Mutations in a minibinder directed at a DUF4325 domain-containing protein

The target is a DUF4325 domain-containing protein from Pseudomonadota, and the sequence used may represent one domain of it. Its site is a largely helical surface beside a strand, with hydrophobic side chains bordered by charged and polar ones. The binder is a helical miniprotein of 74 residues. All structures and binding outcomes here are predictions from modeled interfaces, and none is measured.

Target sequence: MKTKVFSPEGTDLASRRTAAQLRNQVTTVLQSGEKVAFDLSNVVSISESYADELFGVLALEHGITEFVESISIRSASPVVLRRIAESIKERLDHEKLQETIQTLVTAKHVQQSQALRNALK

Starting binder sequence: NSEEEEERMFLDELIEEIKESGSDNENVFKYFLYLMAAVEKGGPEAREYLAEKYGDNEFVKEILEMYEDDEEEE

Co-folded model of the target and the binder:
Amino acid sequence: MKTKVFSPEGTDLASRRTAAQLRNQVTTVLQSGEKVAFDLSNVVSISESYADELFGVLALEHGITEFVESISIRSASPVVLRRIAESIKERLDHEKLQETIQTLVTAKHVQQSQALRNALK
Amino acid sequence: NSEEEEERMFLDELIEEIKESGSDNENVFKYFLYLMAAVEKGGPEAREYLAEKYGDNEFVKEILEMYEDDEEEE
Repeated sequence: MKTKVFSPEGTDLASRRTAAQLRNQVTTVLQSGEKVAFDLSNVVSISESYADELFGVLALEHGITEFVESISIRSASPVVLRRIAESIKERLDHEKLQETIQTLVTAKHVQQSQALRNALK
Repeated sequence: NSEEEEERMFLDELIEEIKESGSDNENVFKYFLYLMAAVEKGGPEAREYLAEKYGDNEFVKEILEMYEDDEEEE
């Protein structure tokens, strides 16, 4: 499985139109069965509108479980991560977040059990 | 109760994963989202636990900031 890396232009990500254009490219890559990574090492700030249009919409369309399995964010500061997480939270309602966490907890538990079994051989 | 203990163990585990991800940060955002979702489920009790035990952690500070409710009227 290949991972396509996107490095958004600029240190301050603010344009909703630019975010939507990037989201379209990301969607095409995901539909082909590939994974996506965002390299945010050059990013100092991200606006609410940019984060919403790119990450909020992707999270809503895919659900948070598929989102975290198919998309990674690299080298983002804690503040930038918070802004992205806020956009996702705003798009998902409380019940969807709770259902998502139960799914993630169950999946993480299965992964830990498999790793333990492999380690014990 | 045992359900609350399991939630605390899960929170501890997530924070340890965030700490161990390092500067490469390939999985840090995933664990950050898991932490956000776990805090959403655990409510005020989860937030109090994180503030007491991990309040100096920068990622925990950002999570608590998300739930500091903009409608606080002081």

In the starting model, binder helix 2 places Phe29, Phe32 and Leu33 against a target patch that includes Phe67, Leu81, Ala85 and Ile88. Binder helix 4 lies along target Pro78 and Arg82, while helix 1 reaches target Val105 and Lys108. Each trial mutates the running best, initially this starting design, and is compared with it.

In trial 1, swapping in Ser23Val and Glu62Asp is predicted to impair binding severely. Binder Ser23 is a loop residue that grazes target Ser75, while Glu62 in helix 4 rests on target Pro78, Val79 and Arg82 and forms a salt bridge with the arginine. Aspartate keeps the charge but has less reach, which may matter. The variant has no reliable pose, however, so the cause is unresolved.

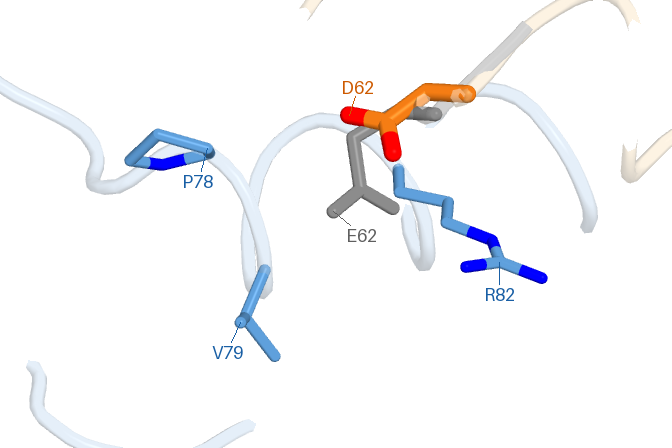
Glu62Asp beside target Pro78, Val79 and Arg82, with the old side chain gray, the new one orange and target residues blue. Only one of the repeated predictions is pictured each time, with dashes for its possible hydrogen bonds; only those that persist from model to model count as bonds in the text.

In trial 2, the Asp24Asn and Ala38Val variant is modeled to engage the target about as strongly as the running best. Binder Asn24, in the loop, turns a glancing contact with target Ser75 into a hydrogen bond. In helix 2, Val38 makes less contact with target Ile101 than alanine does. Gains and losses may cancel, and neither mutation is kept.

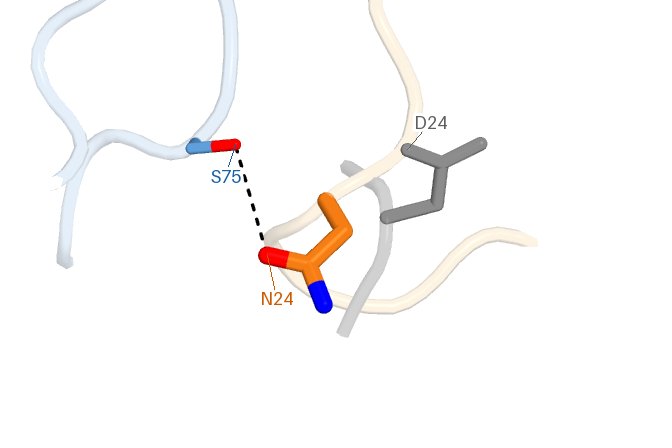
Asp24Asn with target Ser75.

In trial 3, the complex carrying Ser23Glu and Leu33Lys appears far less stable in the prediction, and no dependable pose emerges. Binder Leu33 sits among target Phe67, Val68, Ala85 and Ile88, where a lysine charge would plausibly be costly to bury. The loop mutation near target Ser75 could also contribute.

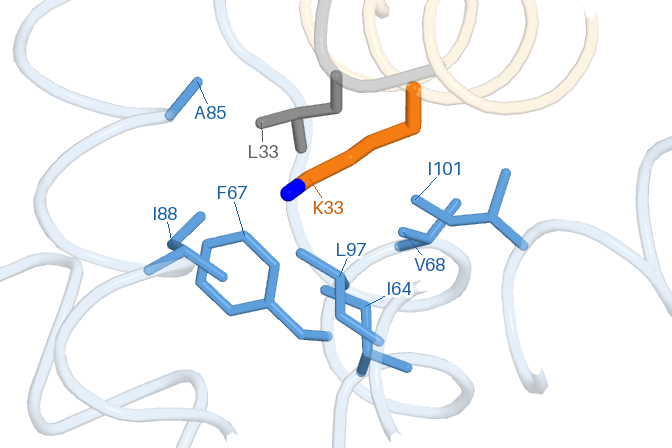
Leu33Lys among target residues including Phe67, Val68, Ala85 and Ile88.

In trial 4, Tyr34Met and Phe59Tyr are expected to leave the binder better able to bind. In helix 2, binder Tyr34 contacts target Val68 and Leu104, whereas Met34 contacts Ile101 and Leu104. Flexible methionine may fit this aliphatic surface better than a rigid ring. In helix 4, Tyr59 retains the phenylalanine's contacts with target Pro78 and Leu81, and elsewhere binder Glu26 gains a hydrogen bond to target Ser72. Both mutations enter the running best, with their separate contributions unknown.

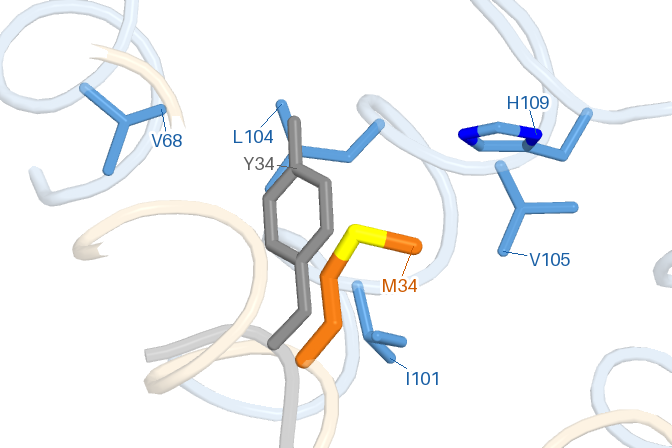
Tyr34Met with target residues including Val68, Ile101 and Leu104.

In trial 5, introducing Lys30Pro and Glu62Thr impairs predicted binding. Binder Pro30 still meets target Val68 but gives up the lysine's contact with Leu104, and proline may strain helix 2. Thr62 retains target Pro78 and Arg82 but loses Val79 and the salt bridge, as suits a shorter, uncharged side chain. A backbone hydrogen bond between binder Ser23 and target Ser75 also disappears.

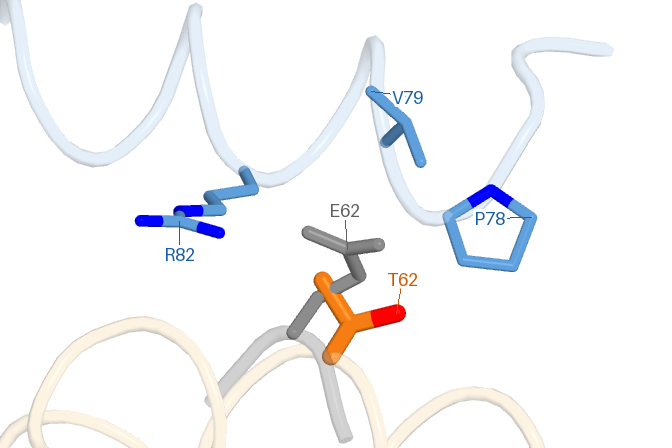
Glu62Thr with target Pro78, Val79 and Arg82.

In trial 6, the Phe10Leu and Phe29Glu variant is computed to engage the target less strongly than the running best. The ring of binder Phe29 nestles among target Phe67, Ile73, Leu81, Ile84 and Ile88. Glu29 instead lies against Ser72 and Ile73 and hydrogen-bonds to the Ile73 backbone, probably a poor exchange for filling a hydrophobic pocket. In helix 1, Leu10 trades target Val105 and Leu116 for Ile101, which may also matter.

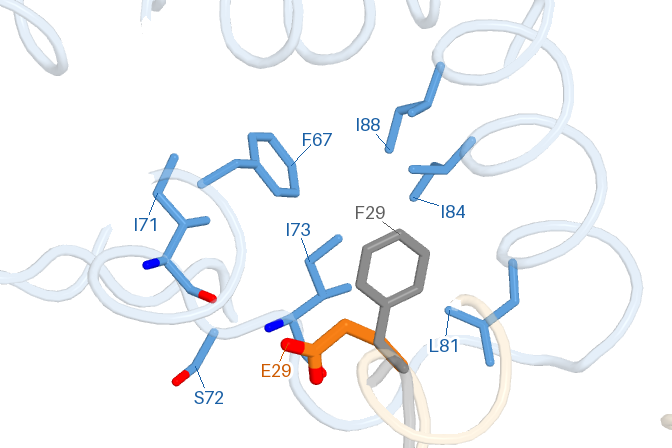
Phe29Glu with target residues including Phe67, Ser72, Ile73, Leu81, Ile84 and Ile88.

In trial 7, the modeled complex carrying Asn25Gly and Ala38Val appears more stable than the running best. Binder Ala38 has no persistent contact in this background, but Val38 reaches target Val105. Loop residue 25 only brushes target Ile73 before and after. The pose shifts, bringing binder Met9, Phe10 and Glu13 onto target His109 while Met36 and Met66 leave Ala85. Because Ala38Val brings no net gain in trial 2, any benefit may depend on glycine's flexibility or on the earlier mutations. Both are carried forward.

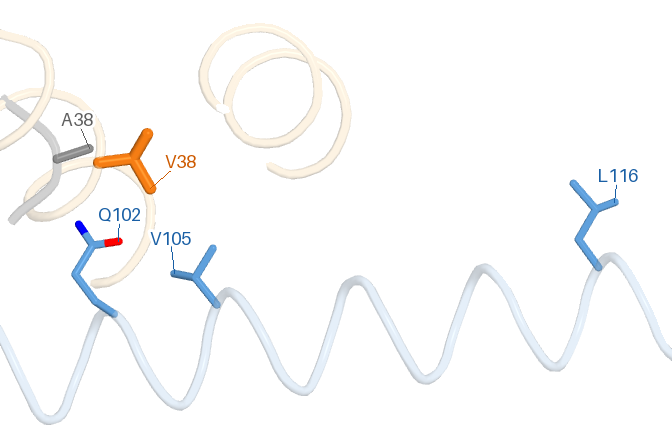
Ala38Val with target Gln102, Val105 and Leu116.

In trial 8, Glu62Thr and Asp70His are predicted to leave the binder much less able to bind. Binder Thr62 again loses target Val79 and the salt bridge to Arg82. Position 70, also in helix 4, has no lasting contact as either residue. Farther away, binder Met9 and Glu13 release target His109, so the effect may extend across the interface.

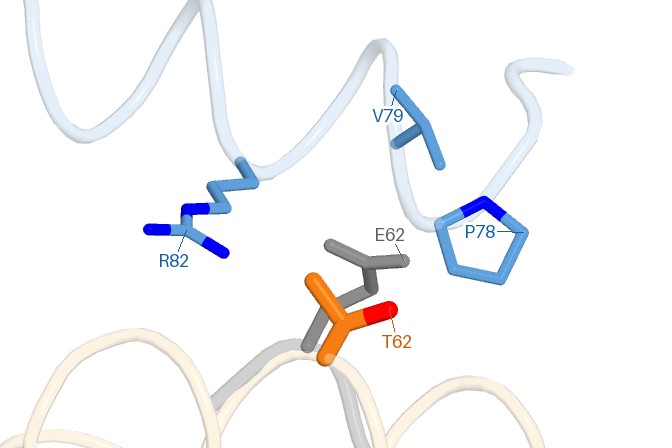
Glu62Thr alongside target Pro78, Val79 and Arg82.

In trial 9, swapping in Glu13Ser and Glu62Ala weakens computed binding. In helix 1, binder Glu13 hydrogen-bonds to target His109, whereas the shorter serine only skims Lys108 and Gln112. Ala62 loses target Val79 and the Arg82 salt bridge. Binder Glu65 pairs with that arginine instead, apparently without offsetting the combined losses.

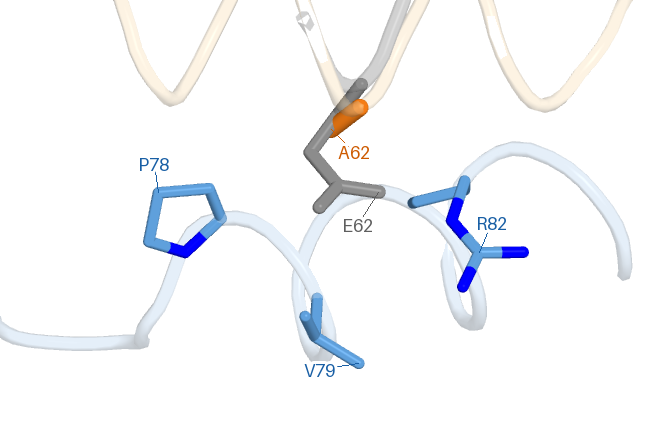
Glu62Ala with target Pro78, Val79 and Arg82.

In trial 10, the Met34Tyr and Glu62Ala variant is predicted to engage the target far less strongly than the running best. Restoring binder Tyr34 exchanges target Ile101 and Val105 for Val68, keeping Leu104, and binder Met9 and Glu13 lose target His109. Ala62 again cedes the salt bridge to binder Glu65. The result is consistent with a preference for methionine at position 34, though it does not isolate one.

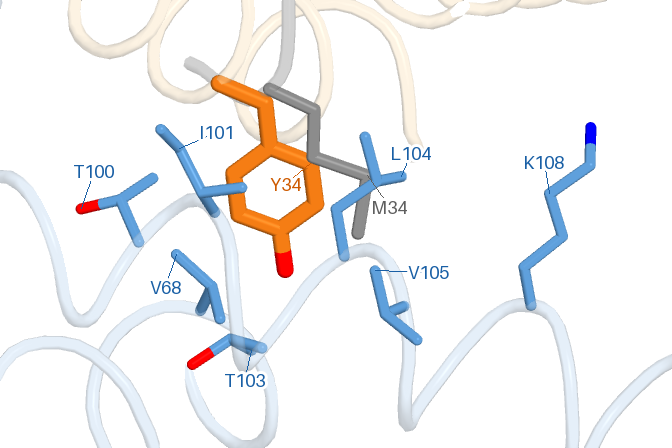
Met34Tyr with target residues including Val68, Ile101, Leu104 and Val105.

In trial 11, the complex carrying Phe10Ile alone is computed to be more stable than the running best. Both binder side chains lie against target Val105 and His109. With isoleucine, binder Glu6 also settles on His109 and hydrogen-bonds to it, while binder Glu17 loses a hydrogen bond to target Gln112. The compact, branched side chain may let helix 1 seat more favorably. Ile10 joins the running best.

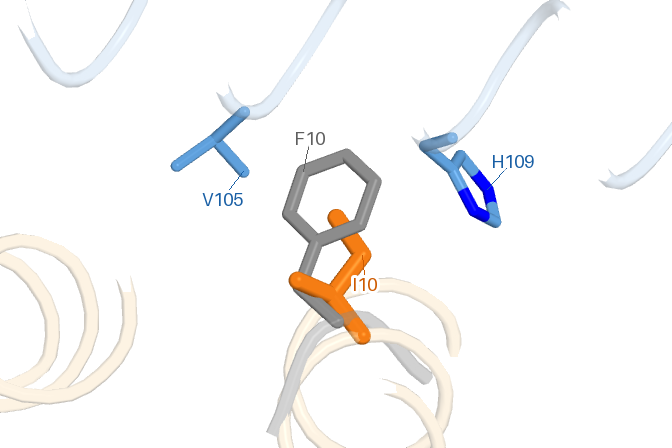
Phe10Ile with target Val105 and His109.

In trial 12, Glu17Asp is expected to leave the binder about as able to bind as before. This helix 1 residue keeps its salt bridge to target Lys108 but no longer packs against it, while binder Met34 gains contact with that lysine. Either acid seems to serve here, and the running best keeps Glu17.

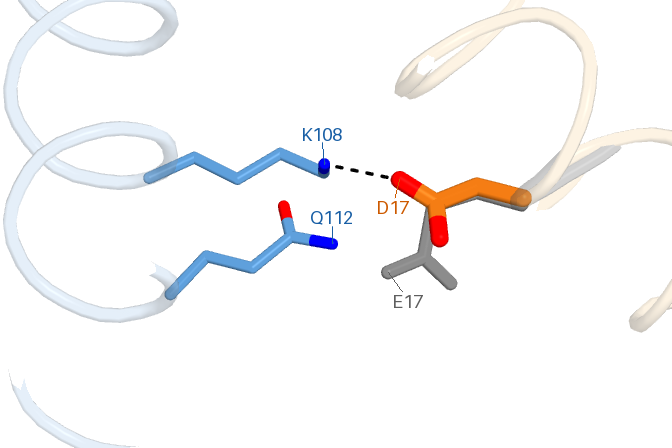
Glu17Asp with target Lys108 and Gln112.

In trial 13, introducing Asn27Asp impairs modeled binding. Binder Asn27, in the loop, has no stable target contact, whereas Asp27 lies against target Ser72 and Ile73 and hydrogen-bonds to the Ile73 backbone. Binder Gly25 gains a hydrogen bond to target Ser75, but the backbone bond from binder Ser23 to that residue is lost. Loop rearrangement or partial burial of a charge may outweigh the gains, though the contacts do not settle this.

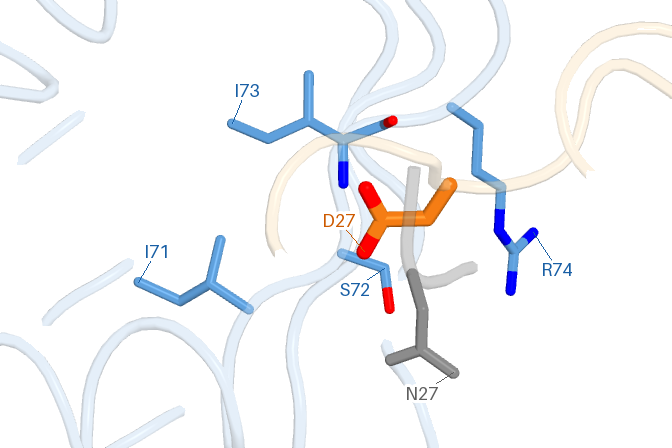
Asn27Asp with target Ile71, Ser72, Ile73 and Arg74, the old binder overlaid on the new pose.

In trial 14, the Ile10Glu and Ala37Leu variant is modeled to engage the target less strongly than the running best. Binder Glu10 keeps target Val105 but loses His109, as does binder Glu6. In helix 2, the backbone of binder Ala37 hydrogen-bonds to target Gln98 and Gln102, and its side chain meets Ile101. Leu37 adds packing with Leu97 and Gln98 but loses the Gln102 bond. Charge at position 10 or bulk at position 37 could each be responsible.

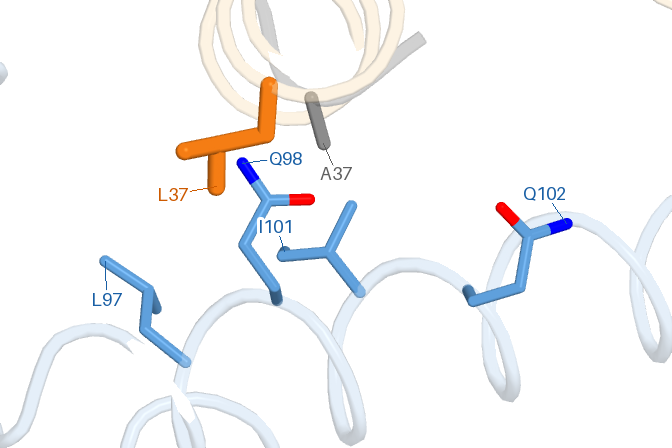
Ala37Leu with target Leu97, Gln98, Ile101 and Gln102.

In trial 15, the predicted complex carrying Glu62Thr and Asp69Glu appears less stable than the running best. Binder Thr62 once more lacks target Val79 and the Arg82 salt bridge, and nearby binder Glu58 leaves target Pro78. Position 69 in helix 4 makes no sustained contact with either acid, so position 62 is the likelier cause.

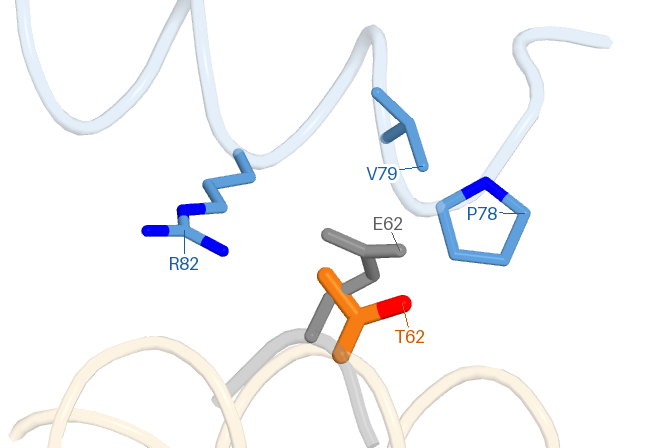
Glu62Thr next to target Pro78, Val79 and Arg82.

In trial 16, Glu72Ala is predicted to leave the binder's ability to bind essentially unchanged. Neither side chain at this position in the binder's tail holds a contact with the target, which probably explains the tolerance. The mutation is not retained.

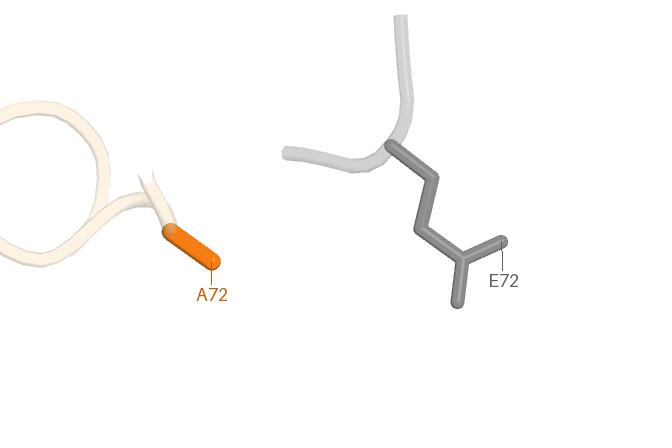
Glu72Ala, with the old binder overlaid on the new pose and no target residue close enough to draw.

In trial 17, swapping in Lys30Pro and Ala37Ser weakens predicted binding. Binder Ser37 preserves the alanine's contacts and adds side-chain hydrogen bonds to target Gln98 and Gln102. Pro30, however, largely withdraws from target Val68, and the backbone bond between binder Ser23 and target Ser75 is lost, as in trial 5. Proline may disturb helix 2 and the preceding loop, masking whatever serine contributes.

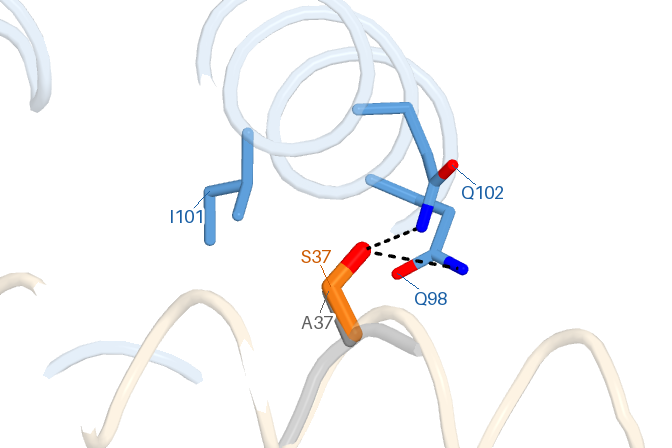
Ala37Ser with target Gln98, Ile101 and Gln102.

The overall best is the design from trial 11, which carries Phe10Ile, Asn25Gly, Tyr34Met, Ala38Val and Phe59Tyr. It is predicted to bind far better than the starting design, and its interface is modeled with confidence.

Final binder sequence: NSEEEEERMILDELIEEIKESGSDGENVFKYFLMLMAVVEKGGPEAREYLAEKYGDNEYVKEILEMYEDDEEEE

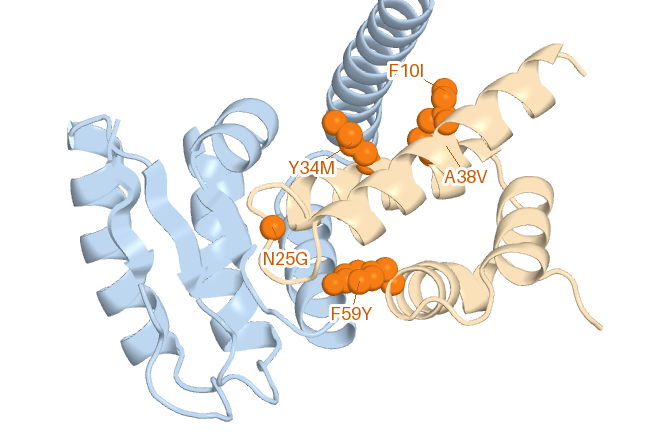
The final complex, with the target pale blue, the binder pale orange and side chains that differ from the start as orange spheres.

The predictions favor a hydrophobic center on binder helix 2, with Phe29 in the pocket around target Phe67, Ile73 and Ile88, Phe32 on target Leu81, and Leu33 against target Ile64 and Ala85. Along target Ile101 to His109, they favor moderately sized nonpolar binder residues (Ile10, Met34 and Val38), with small Ala37 beside target Gln98 and Gln102. Of these preferences, only isoleucine over phenylalanine at position 10 is established by a single mutation.

Around that center, the models favor acidic binder residues: Glu6 and Glu13 at target His109, either acid at position 17 for target Lys108, and Glu62 for target Arg82, with an aromatic residue at position 59 covering target Pro78. Every variant replacing Glu62 fares worse, although each carries a second mutation. The predictions disfavor Asp27 and, with the same caveat about pairs, charges at positions 10, 29 and 33, proline at position 30, and replacement of Ser23. Extra hydrogen bonds do not reliably improve predicted binding, particularly when existing packing or the loop's backbone bond to target Ser75 is lost.